# Substitutions in a minibinder against a *Streptomyces* I36 peptidase inhibitor

The target is a *Streptomyces* protein of peptidase inhibitor family I36, and the starting design is a 64-residue minibinder.

Target sequence: MIIGKRVALGTAALALGGGLMASSAAPTAFASQGPGAQRAPGAGAAVVDQAIQQSGEARRPGCAWPNVCFYKGNTLLAKYKDMGYQNLGPRAKQAKVITNSRRDDGAKLYFVHTSGQRKSACLKPRTTGSVNPGWKPYAIDIRNSPSCR

Starting binder: QDEVRFGDFVIRRSDLSAGYRFSIEDGVLTVERPDSKGREEVELSAEERKNPAAVLALIEELLQ

Predicted starting complex, target first:
């Protein structure tokens, strides 16, 4: 229906003063989806979307060196420690959080989006990442380099 | 081929497929996949370590 509400919040108020915004109408409630439909204007589909966001401590229960550990919620699904390219098993493909407990080796992760787009990302040593919605990991390549070279 | 052993326990499966390898050591189930490049570890819970049927169920999940 109408999502214009979001637009109006600029509210700078002044209404007409907002002359510049003429915003658009305004009064949109959050409308549906969180309408954020547009909000993530990352532009085309997953073009600007990252498959994984790296943001944290590598200290997770059960992820001792030298493992890269795959979690969903608080459940440790699987872990991998061999260097080199490996296909992930069915549990690891469900992961929403991935932790690299290695100290100086990056884990290059390969992802596929529900749209079919594929991307890879280097999960740096001692780093945890969150898999973004719509993405699933399918392979890992633990490299002898913190930048996955 | 149709057995996975850990400690004194033996878990038998008539459908362990060629190419998959399973082993349990120190409470960790290791799975080596037939696509030749996958090898993963799954830690067994305290309950799974004492319950062969639970380990078999986990193996069934990993074979999907």
């Amino acid at each position: 229906m109408i999502i214009g509400k979001r637009v109006a919040l600029g509210t700078a108020a002044l209404a007409l003063g907002g002359g510049l915004m003429a915003s658009s109408a305004a009064p949109t409630a959050f409308a549906s989806q969180g309408p954020g439909a547009q909000r993530a204007p990352g532009a085309g589909a997953a073009v600007v979307d990252q498959a994984i966001q790296q943001s944290g401590e590598a200290r997770r229960p059960g992820c001792a060196w030298p493992n890269v550990c795959f979690y969903k919620g608080n459940t440790l699904l699987a872990k991998y420690k061999d260097m080199g390219y490996q296909n992930l098993g069915p549990r690891a493909k469900q992961a929403k959080v991935i932790t690299n407990s290695r100290r100086d080796d990056g884990a290059k992760l390969y992802f596929v989006h529900t749209s079919g787009q594929r991307k890879s990302a280097c999960l740096k040593p001692r780093t945890t990442g969150s898999v973004n919605p719509g993405w699933k990991p399918y392979a890992i390549d633990i490299r002898n380099s913190p930048s996955c070279r | 081929q149709d057995e996975v052993r850990f400690g004194d326990f033996v878990i038998r499966r008539s459908d362990l497929s060629a190419g998959y390898r399973f082993s349990i050591e120190d409470g960790v189930l290791t799975v080596e996949r037939p696509d030749s490049k996958g090898r993963e570890e799954v830690e067994l819970s305290a309950e799974e370590r004492k319950n062969p049927a639970a380990v078999l169920a986990l193996i069934e999940e990993l074979l999907q």

The site centres on a target strand running from Leu76 to Tyr80, followed by the charged loop residues Lys81 and Asp82. It also includes a strand from Tyr85 to Asn87, the loop at Gly89 and Pro90, and helical Arg91. The starting binder pairs its fifth strand with the target through a backbone hydrogen bond from binder Glu41 to target Lys79, while its second helix rests against Arg91.

All structures and outcomes described here are computed predictions, and none has been measured. Each trial modifies the baseline, the best design up to that point.

## Trial 1: Glu41→Asp and Glu43→Ala

Glu41→Asp with Glu43→Ala leaves predicted affinity about the same, so the baseline stays. The shorter Asp41 keeps the strand pairing with target Lys79 but loses the salt bridge to Lys81. Ala43 gives up a salt bridge to target Lys79 and gains backbone hydrogen bonds to Leu77 and Arg91. These gains and losses may cancel.

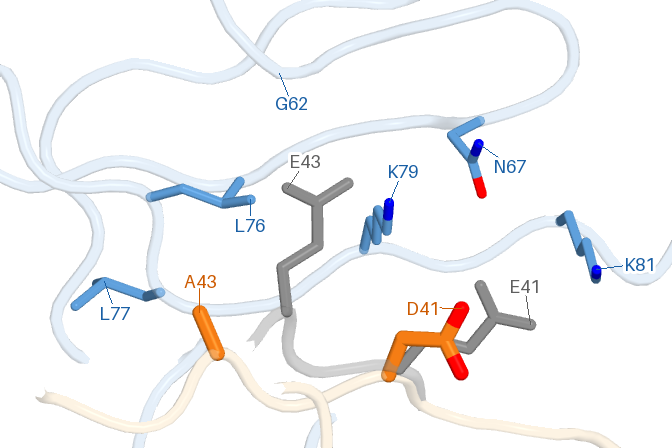
Glu41→Asp and Glu43→Ala, with old side chains in gray, new ones in orange and target residues, including Leu76, Lys79 and Lys81, in blue. Each close-up shows one of several predicted models, with close polar atoms joined by dashes; the text follows the consensus of the predictions, so the two can differ.

## Trial 2: Asp35→Tyr and Leu58→Glu

With Asp35→Tyr and Leu58→Glu, computed binding goes down sharply. Loop residue Asp35 has no stable contact in the baseline, whereas helical Leu58 lies against target Arg91. The variant cannot be placed reliably. Although glutamate complements arginine in charge, position 58 may need a nonpolar surface.

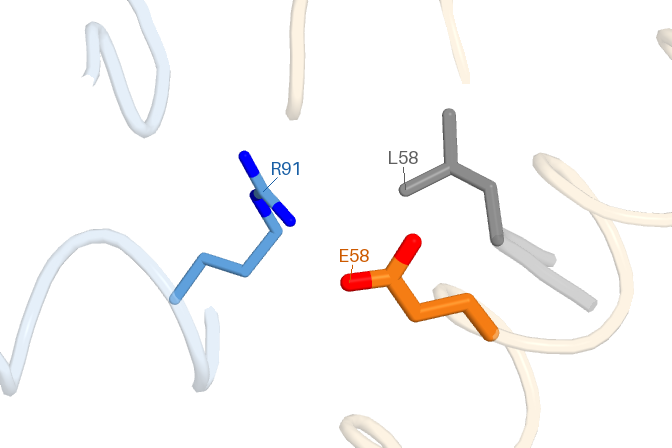
Leu58→Glu beside target Arg91, with the variant overlaid on the baseline pose.

## Trial 3: Arg33→Glu and Asp35→Asn

The variant carrying Arg33→Glu and Asp35→Asn greatly underperforms in silico. Binder Arg33 only grazes target Asn87 to Pro90, yet the bound arrangement becomes uncertain. Such light contact does not explain the loss, which may instead reflect an altered binder loop.

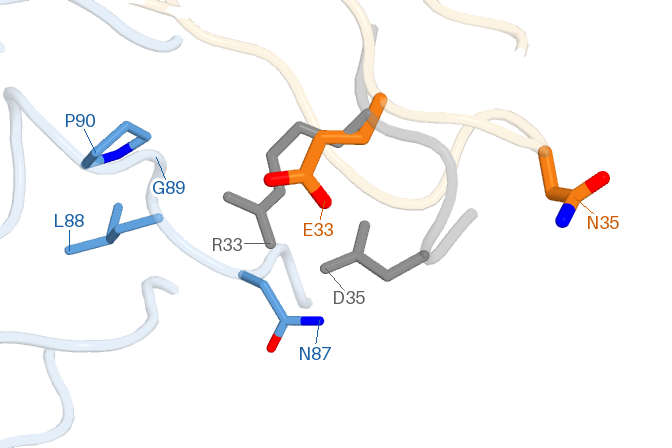
Arg33→Glu and Asp35→Asn, superimposed on the baseline pose near target Asn87 to Pro90.

## Trial 4: Phe6→Val, Tyr20→Phe and Glu43→Pro

Together, Phe6→Val, Tyr20→Phe and Glu43→Pro are expected to enhance affinity, and all three enter the baseline. Only position 43 touches the target consistently: proline keeps the contact with Leu76 and gives up the salt bridge to Lys79. Elsewhere, binder Asp35 and Ser36 gain hydrogen bonds to target Asn87, binder Arg39 moves its backbone hydrogen bond from target Gln86 to Asp82, and binder Val42 leaves target Ala78. Proline may usefully restrain the strand, but its effect cannot be separated from those of the other substitutions.

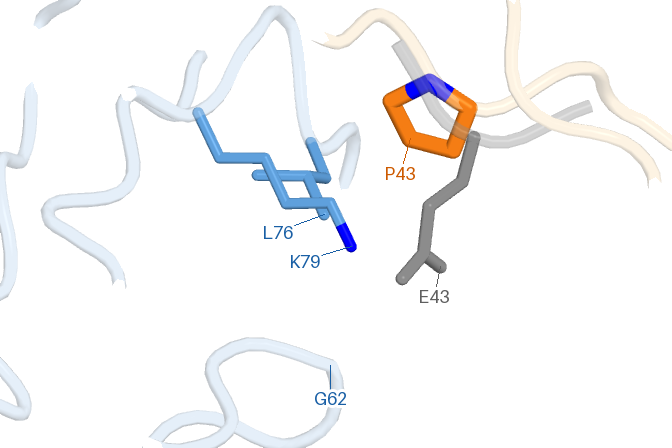
Glu43→Pro with target Gly62, Leu76 and Lys79.

## Trial 5: Pro52→Arg and Ile59→Leu

Predicted affinity is much lower after Pro52→Arg and Ile59→Leu. Both positions lie in the second helix without persistent target contacts, so the interface offers no direct reason why the variant lacks a dependable placement. A disturbance of the helix is one possibility.

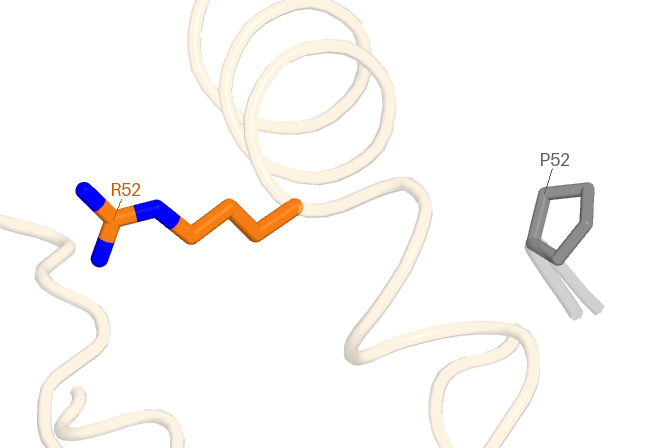
Pro52→Arg overlaid on the baseline pose, with no target residue near enough to draw.

## Trial 6: Ser36→Thr and Glu40→Gln

The modelled interface deteriorates severely with Ser36→Thr and Glu40→Gln. In the baseline, binder Ser36 hydrogen-bonds to the backbone of target Asn87, while binder Glu40 sits against target Ala78 and Tyr80 and hydrogen-bonds to the latter. Both substitutions are conservative, yet no convincing complex emerges. The amide may be a poorer acceptor than the carboxylate, or threonine's methyl group may crowd the loop.

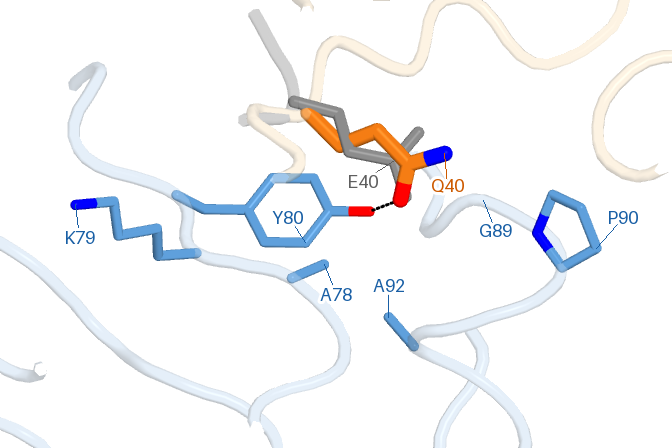
Glu40→Gln among target residues including Ala78, Tyr80 and Gly89.

## Trial 7: Arg39→Tyr, Glu40→Phe and Glu41→Gly

Combining Arg39→Tyr, Glu40→Phe and Glu41→Gly is expected to reduce affinity greatly. The original side chains form salt bridges with target Asp82 and Lys81 and the hydrogen bond to Tyr80. Aromatic rings cannot supply the lost charges, and glycine tends to loosen a strand. Either effect could account for the poorly defined complex.

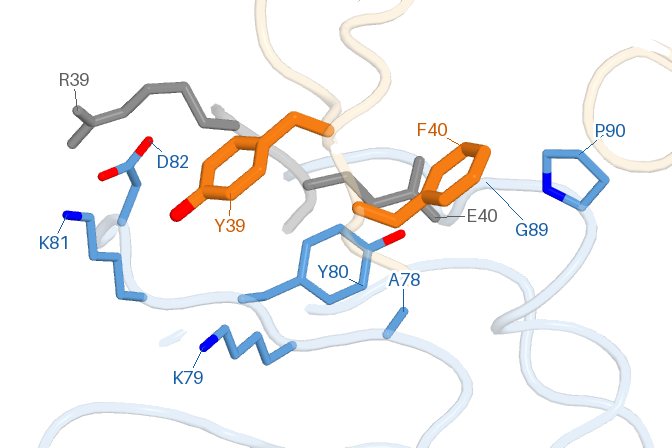
Arg39→Tyr and Glu40→Phe near target Tyr80, Lys81 and Asp82.

## Trial 8: Asp35→Gln, Arg39→Gln and Glu61→Ala

Computed binding falls steeply with Asp35→Gln, Arg39→Gln and Glu61→Ala. Binder Arg39 and Glu61 form salt bridges with target Asp82 and Arg91 respectively, and binder Asp35 makes a backbone hydrogen bond to target Asn87. The variant has no clear binding mode, plausibly because loop and helix lose their charge pairing at once.

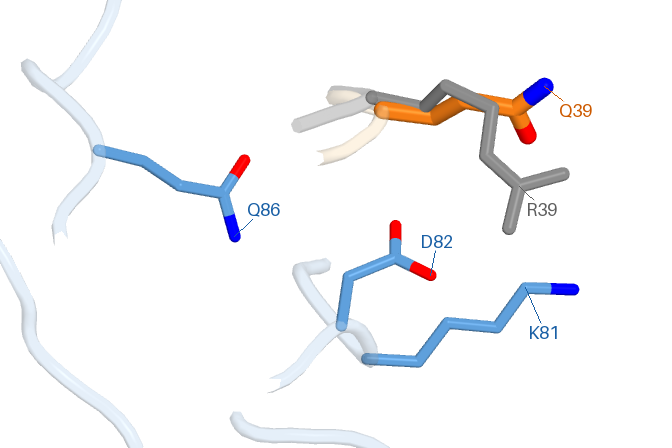
Arg39→Gln with target Lys81, Asp82 and Gln86.

## Trial 9: Lys37→Glu, Val42→Gln and Gln64→Ile

Lys37→Glu, Val42→Gln and Gln64→Ile give a far lower predicted affinity. Binder Lys37 and Gln64 only brush target Tyr85 and Pro90, but in this baseline binder Val42 meets target Arg91. Replacing a compact, strand-favoring valine with a longer polar residue may be why the binder's position becomes uncertain.

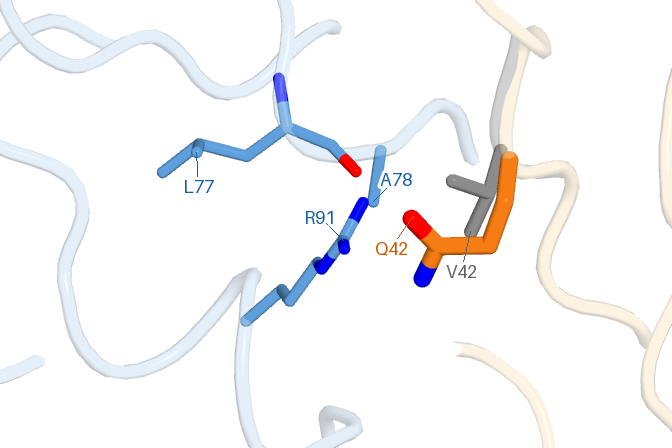
Val42→Gln beside target Leu77, Ala78 and Arg91.

## Trial 10: Glu40→Pro, Leu56→Ile and Glu61→Arg

The design with Glu40→Pro, Leu56→Ile and Glu61→Arg underperforms in silico by a wide margin. Pro40 removes the side chain that bonds to target Tyr80 and may distort the strand, while Arg61 would bring a like charge toward target Arg91. Binder Leu56 has no regular target partner. Without a reliable complex, these explanations remain inferences.

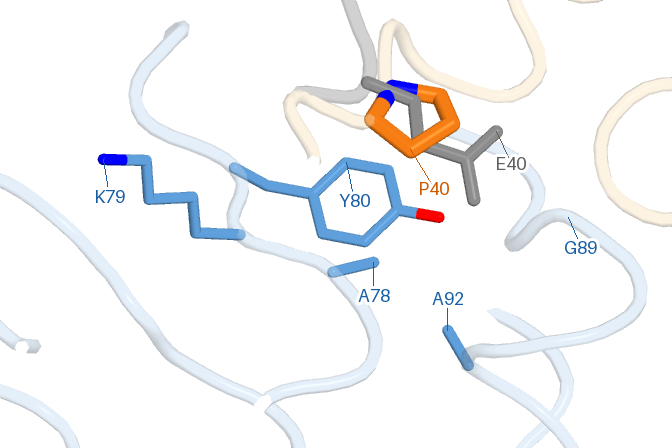
Glu40→Pro laid over the baseline pose near target Ala78, Lys79 and Tyr80.

## Trial 11: Ala18→Pro and Val55→Phe

With Ala18→Pro and Val55→Phe, computed binding goes up sharply, and the variant becomes the baseline. Neither position engages the target steadily before or after. The binder shifts and its Val42 loses contact with target Arg91, which does not explain the gain. Proline may stiffen its loop, or phenylalanine may alter packing around the second helix.

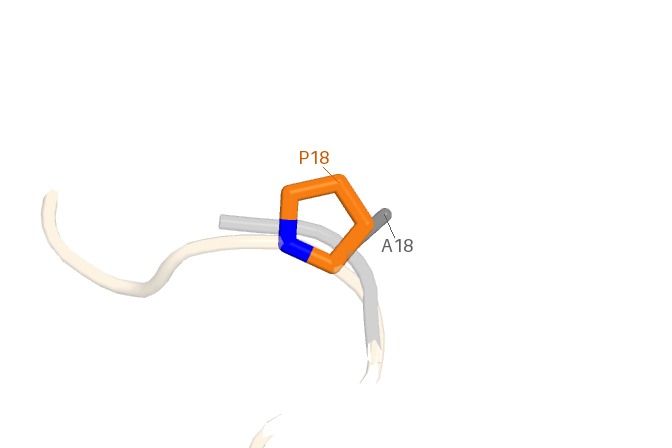
Ala18→Pro, with the old binder superimposed on the new pose and no target residue close enough to show.

## Trial 12: Glu48→Gln and Arg49→Gln

The modelled interface improves with Glu48→Gln and Arg49→Gln, and both are carried forward. These substitutions in the first helix remove a salt bridge from binder Glu48 to target Arg91, and neither glutamine holds a target contact. As the pose adjusts, binder Val42 and Leu62 settle against Arg91, while binder Glu41 loses a salt bridge to target Lys79. Releasing Arg91 from one charge partner may allow better nonpolar packing around it.

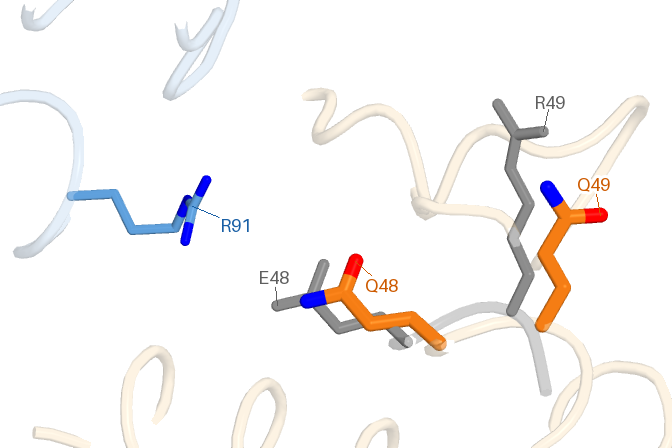
Glu48→Gln and Arg49→Gln with target Arg91.

## Trial 13: Leu16→Phe and Pro52→Asp

A large reduction in affinity is expected from Leu16→Phe with Pro52→Asp. Neither loop residue Leu16 nor Pro52 has a lasting target contact that would explain the uncertain placement. As in trial 5, losing the proline may disturb the second helix.

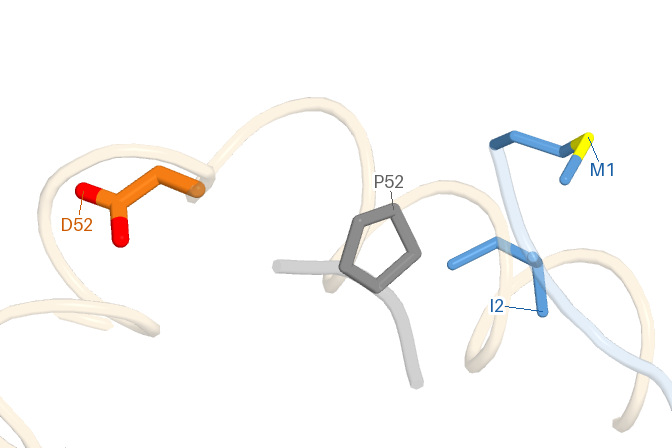
Pro52→Asp overlaid on the baseline pose near target Met1 and Ile2.

## Trial 14: Phe9→Trp and Arg33→Leu

Predicted affinity is far lower with Phe9→Trp and Arg33→Leu. Binder Arg33 now rests on target Gly89, while Phe9, in the binder's second strand, makes no stable contact. The complex is no longer well defined, perhaps because leucine lacks arginine's reach and charge, or because tryptophan strains the fold.

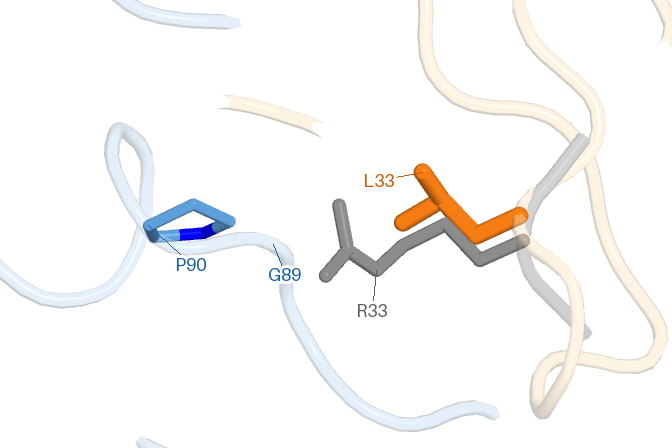
Arg33→Leu beside target Gly89 and Pro90.

## Trial 15: Asp15→Trp, Val42→Trp and Glu60→Gln

Asp15→Trp, Val42→Trp and Glu60→Gln cause the modelled interface to deteriorate greatly. Binder Asp15 only skims target Val7, and binder Glu60 has no consistent partner, leaving Val42 against target Arg91 as the main contact affected. Tryptophan may be too bulky there, although the variant yields no trustworthy complex to confirm this.

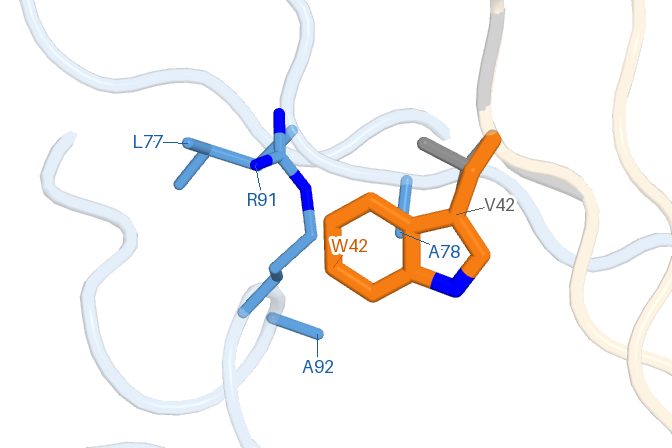
Val42→Trp superimposed on the baseline pose among target Leu77, Ala78, Arg91 and Ala92.

## Trial 16: Leu56→Ile and Leu58→Ala

Computed binding goes down heavily with Leu56→Ile and Leu58→Ala. The binder still docks, in a shifted position, but Ala58 no longer reaches target Arg91 and binder Ser36 loses its packing against target Asn87. Position 56 remains without a stable contact. Together with trial 2, this suggests that position 58 needs nonpolar bulk, though neither trial isolates it.

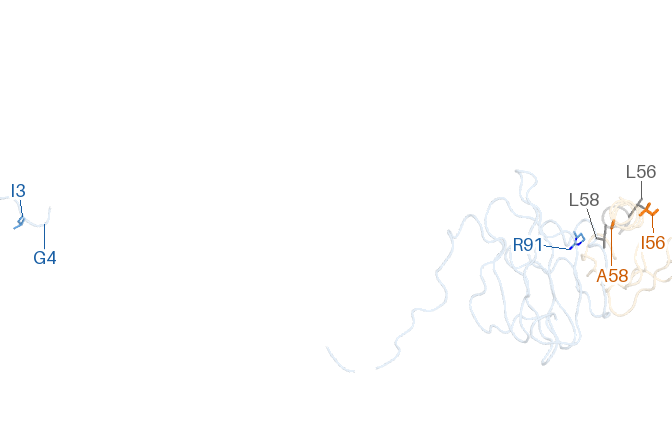
Leu56→Ile and Leu58→Ala with target Ile3, Gly4 and Arg91.

## Trial 17: Arg33→Glu and Val42→Ala

Pairing Arg33→Glu with Val42→Ala produces a design that strongly underperforms in silico. The first substitution reverses the charge beside target Gly89, and the second trims the side chain against target Arg91. Either could underlie the loss of a clear binding mode.

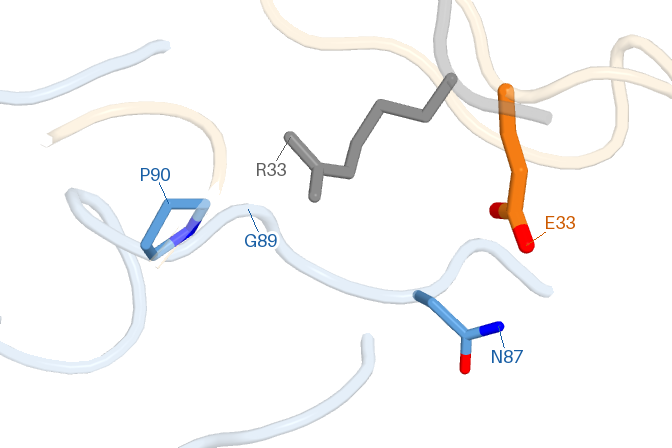
Arg33→Glu laid over the baseline pose near target Asn87, Gly89 and Pro90.

## Trial 18: Ser17→Ala and Pro52→Gln

After Ser17→Ala and Pro52→Gln, predicted affinity is much lower. Docking becomes uncertain, although neither original residue holds a target contact. Positive, negative and neutral replacements for binder Pro52 now share this outcome, which suggests a structural role for proline, though each comes with another substitution.

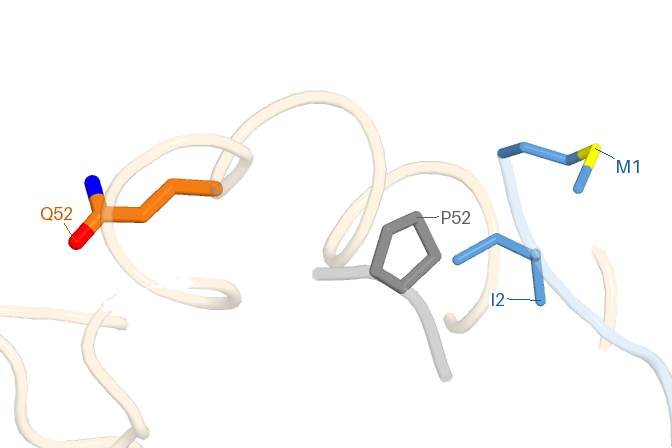
Pro52→Gln overlaid on the baseline pose beside target Met1 and Ile2.

## Trial 19: Glu40→Arg and Glu61→Pro

Glu40→Arg with Glu61→Pro is expected to reduce affinity severely. The binder loses the carboxylates that engage target Tyr80 and Arg91, and it cannot be positioned reliably. Arg40 adds positive charge near an already basic surface, and Pro61 probably disrupts the helix.

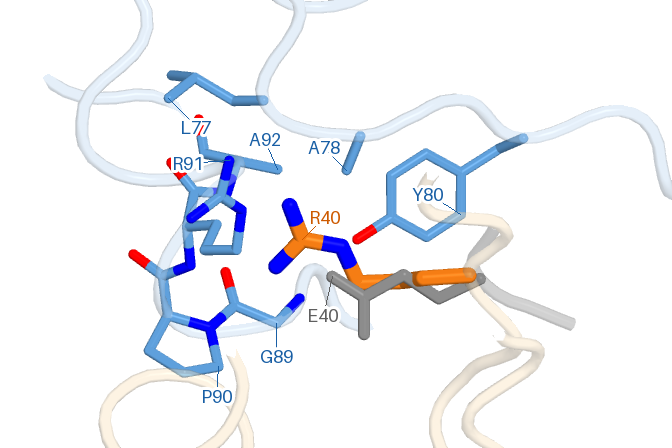
Glu40→Arg superimposed on the baseline pose among target residues including Ala78, Tyr80 and Arg91.

## The final design and the target's preferences

The best design is the baseline from trial 12, which carries Phe6→Val, Ala18→Pro, Tyr20→Phe, Glu43→Pro, Glu48→Gln, Arg49→Gln and Val55→Phe. It far outperforms the starting binder in silico, and its interface is predicted with confidence.

Final binder: QDEVRVGDFVIRRSDLSPGFRFSIEDGVLTVERPDSKGREEVPLSAEQQKNPAAFLALIEELLQ

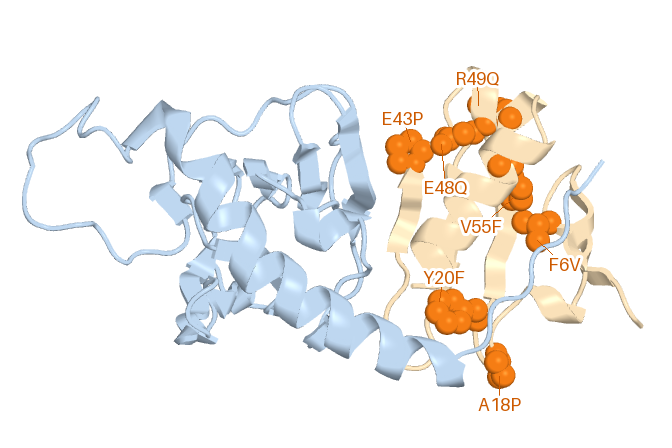
The final complex, with the target in pale blue, the binder in pale orange and side chains that differ from the start as orange spheres.

The predictions favor a binder strand that pairs with target Lys79 and carries acidic side chains, with Glu40 directed at target Tyr80 and Glu41 at target Lys81. Aspartate is tolerated at position 41 in the one combination tried, and position 43 can meet target Leu76 with a small nonpolar residue such as proline. In the preceding binder loop, the favored residues are Arg39 for target Asp82, Asp35 and Ser36 for hydrogen bonds to target Asn87, and Arg33 against target Gly89.

Around target Arg91, the predictions favor medium-sized aliphatic side chains, supplied by binder Val42, Leu58 and Leu62, together with a salt bridge from Glu61. A further salt bridge from position 48 appears dispensable. Beyond the direct contacts, they favor keeping binder Pro52 and combining Pro18 with Phe55.

The changes to avoid are removing or reversing the charges at binder positions 33, 35, 39, 40 and 61, making position 42 polar, bulky or very small, and making position 58 small or charged. Because every trial combines substitutions, these preferences are inferred from patterns across variants.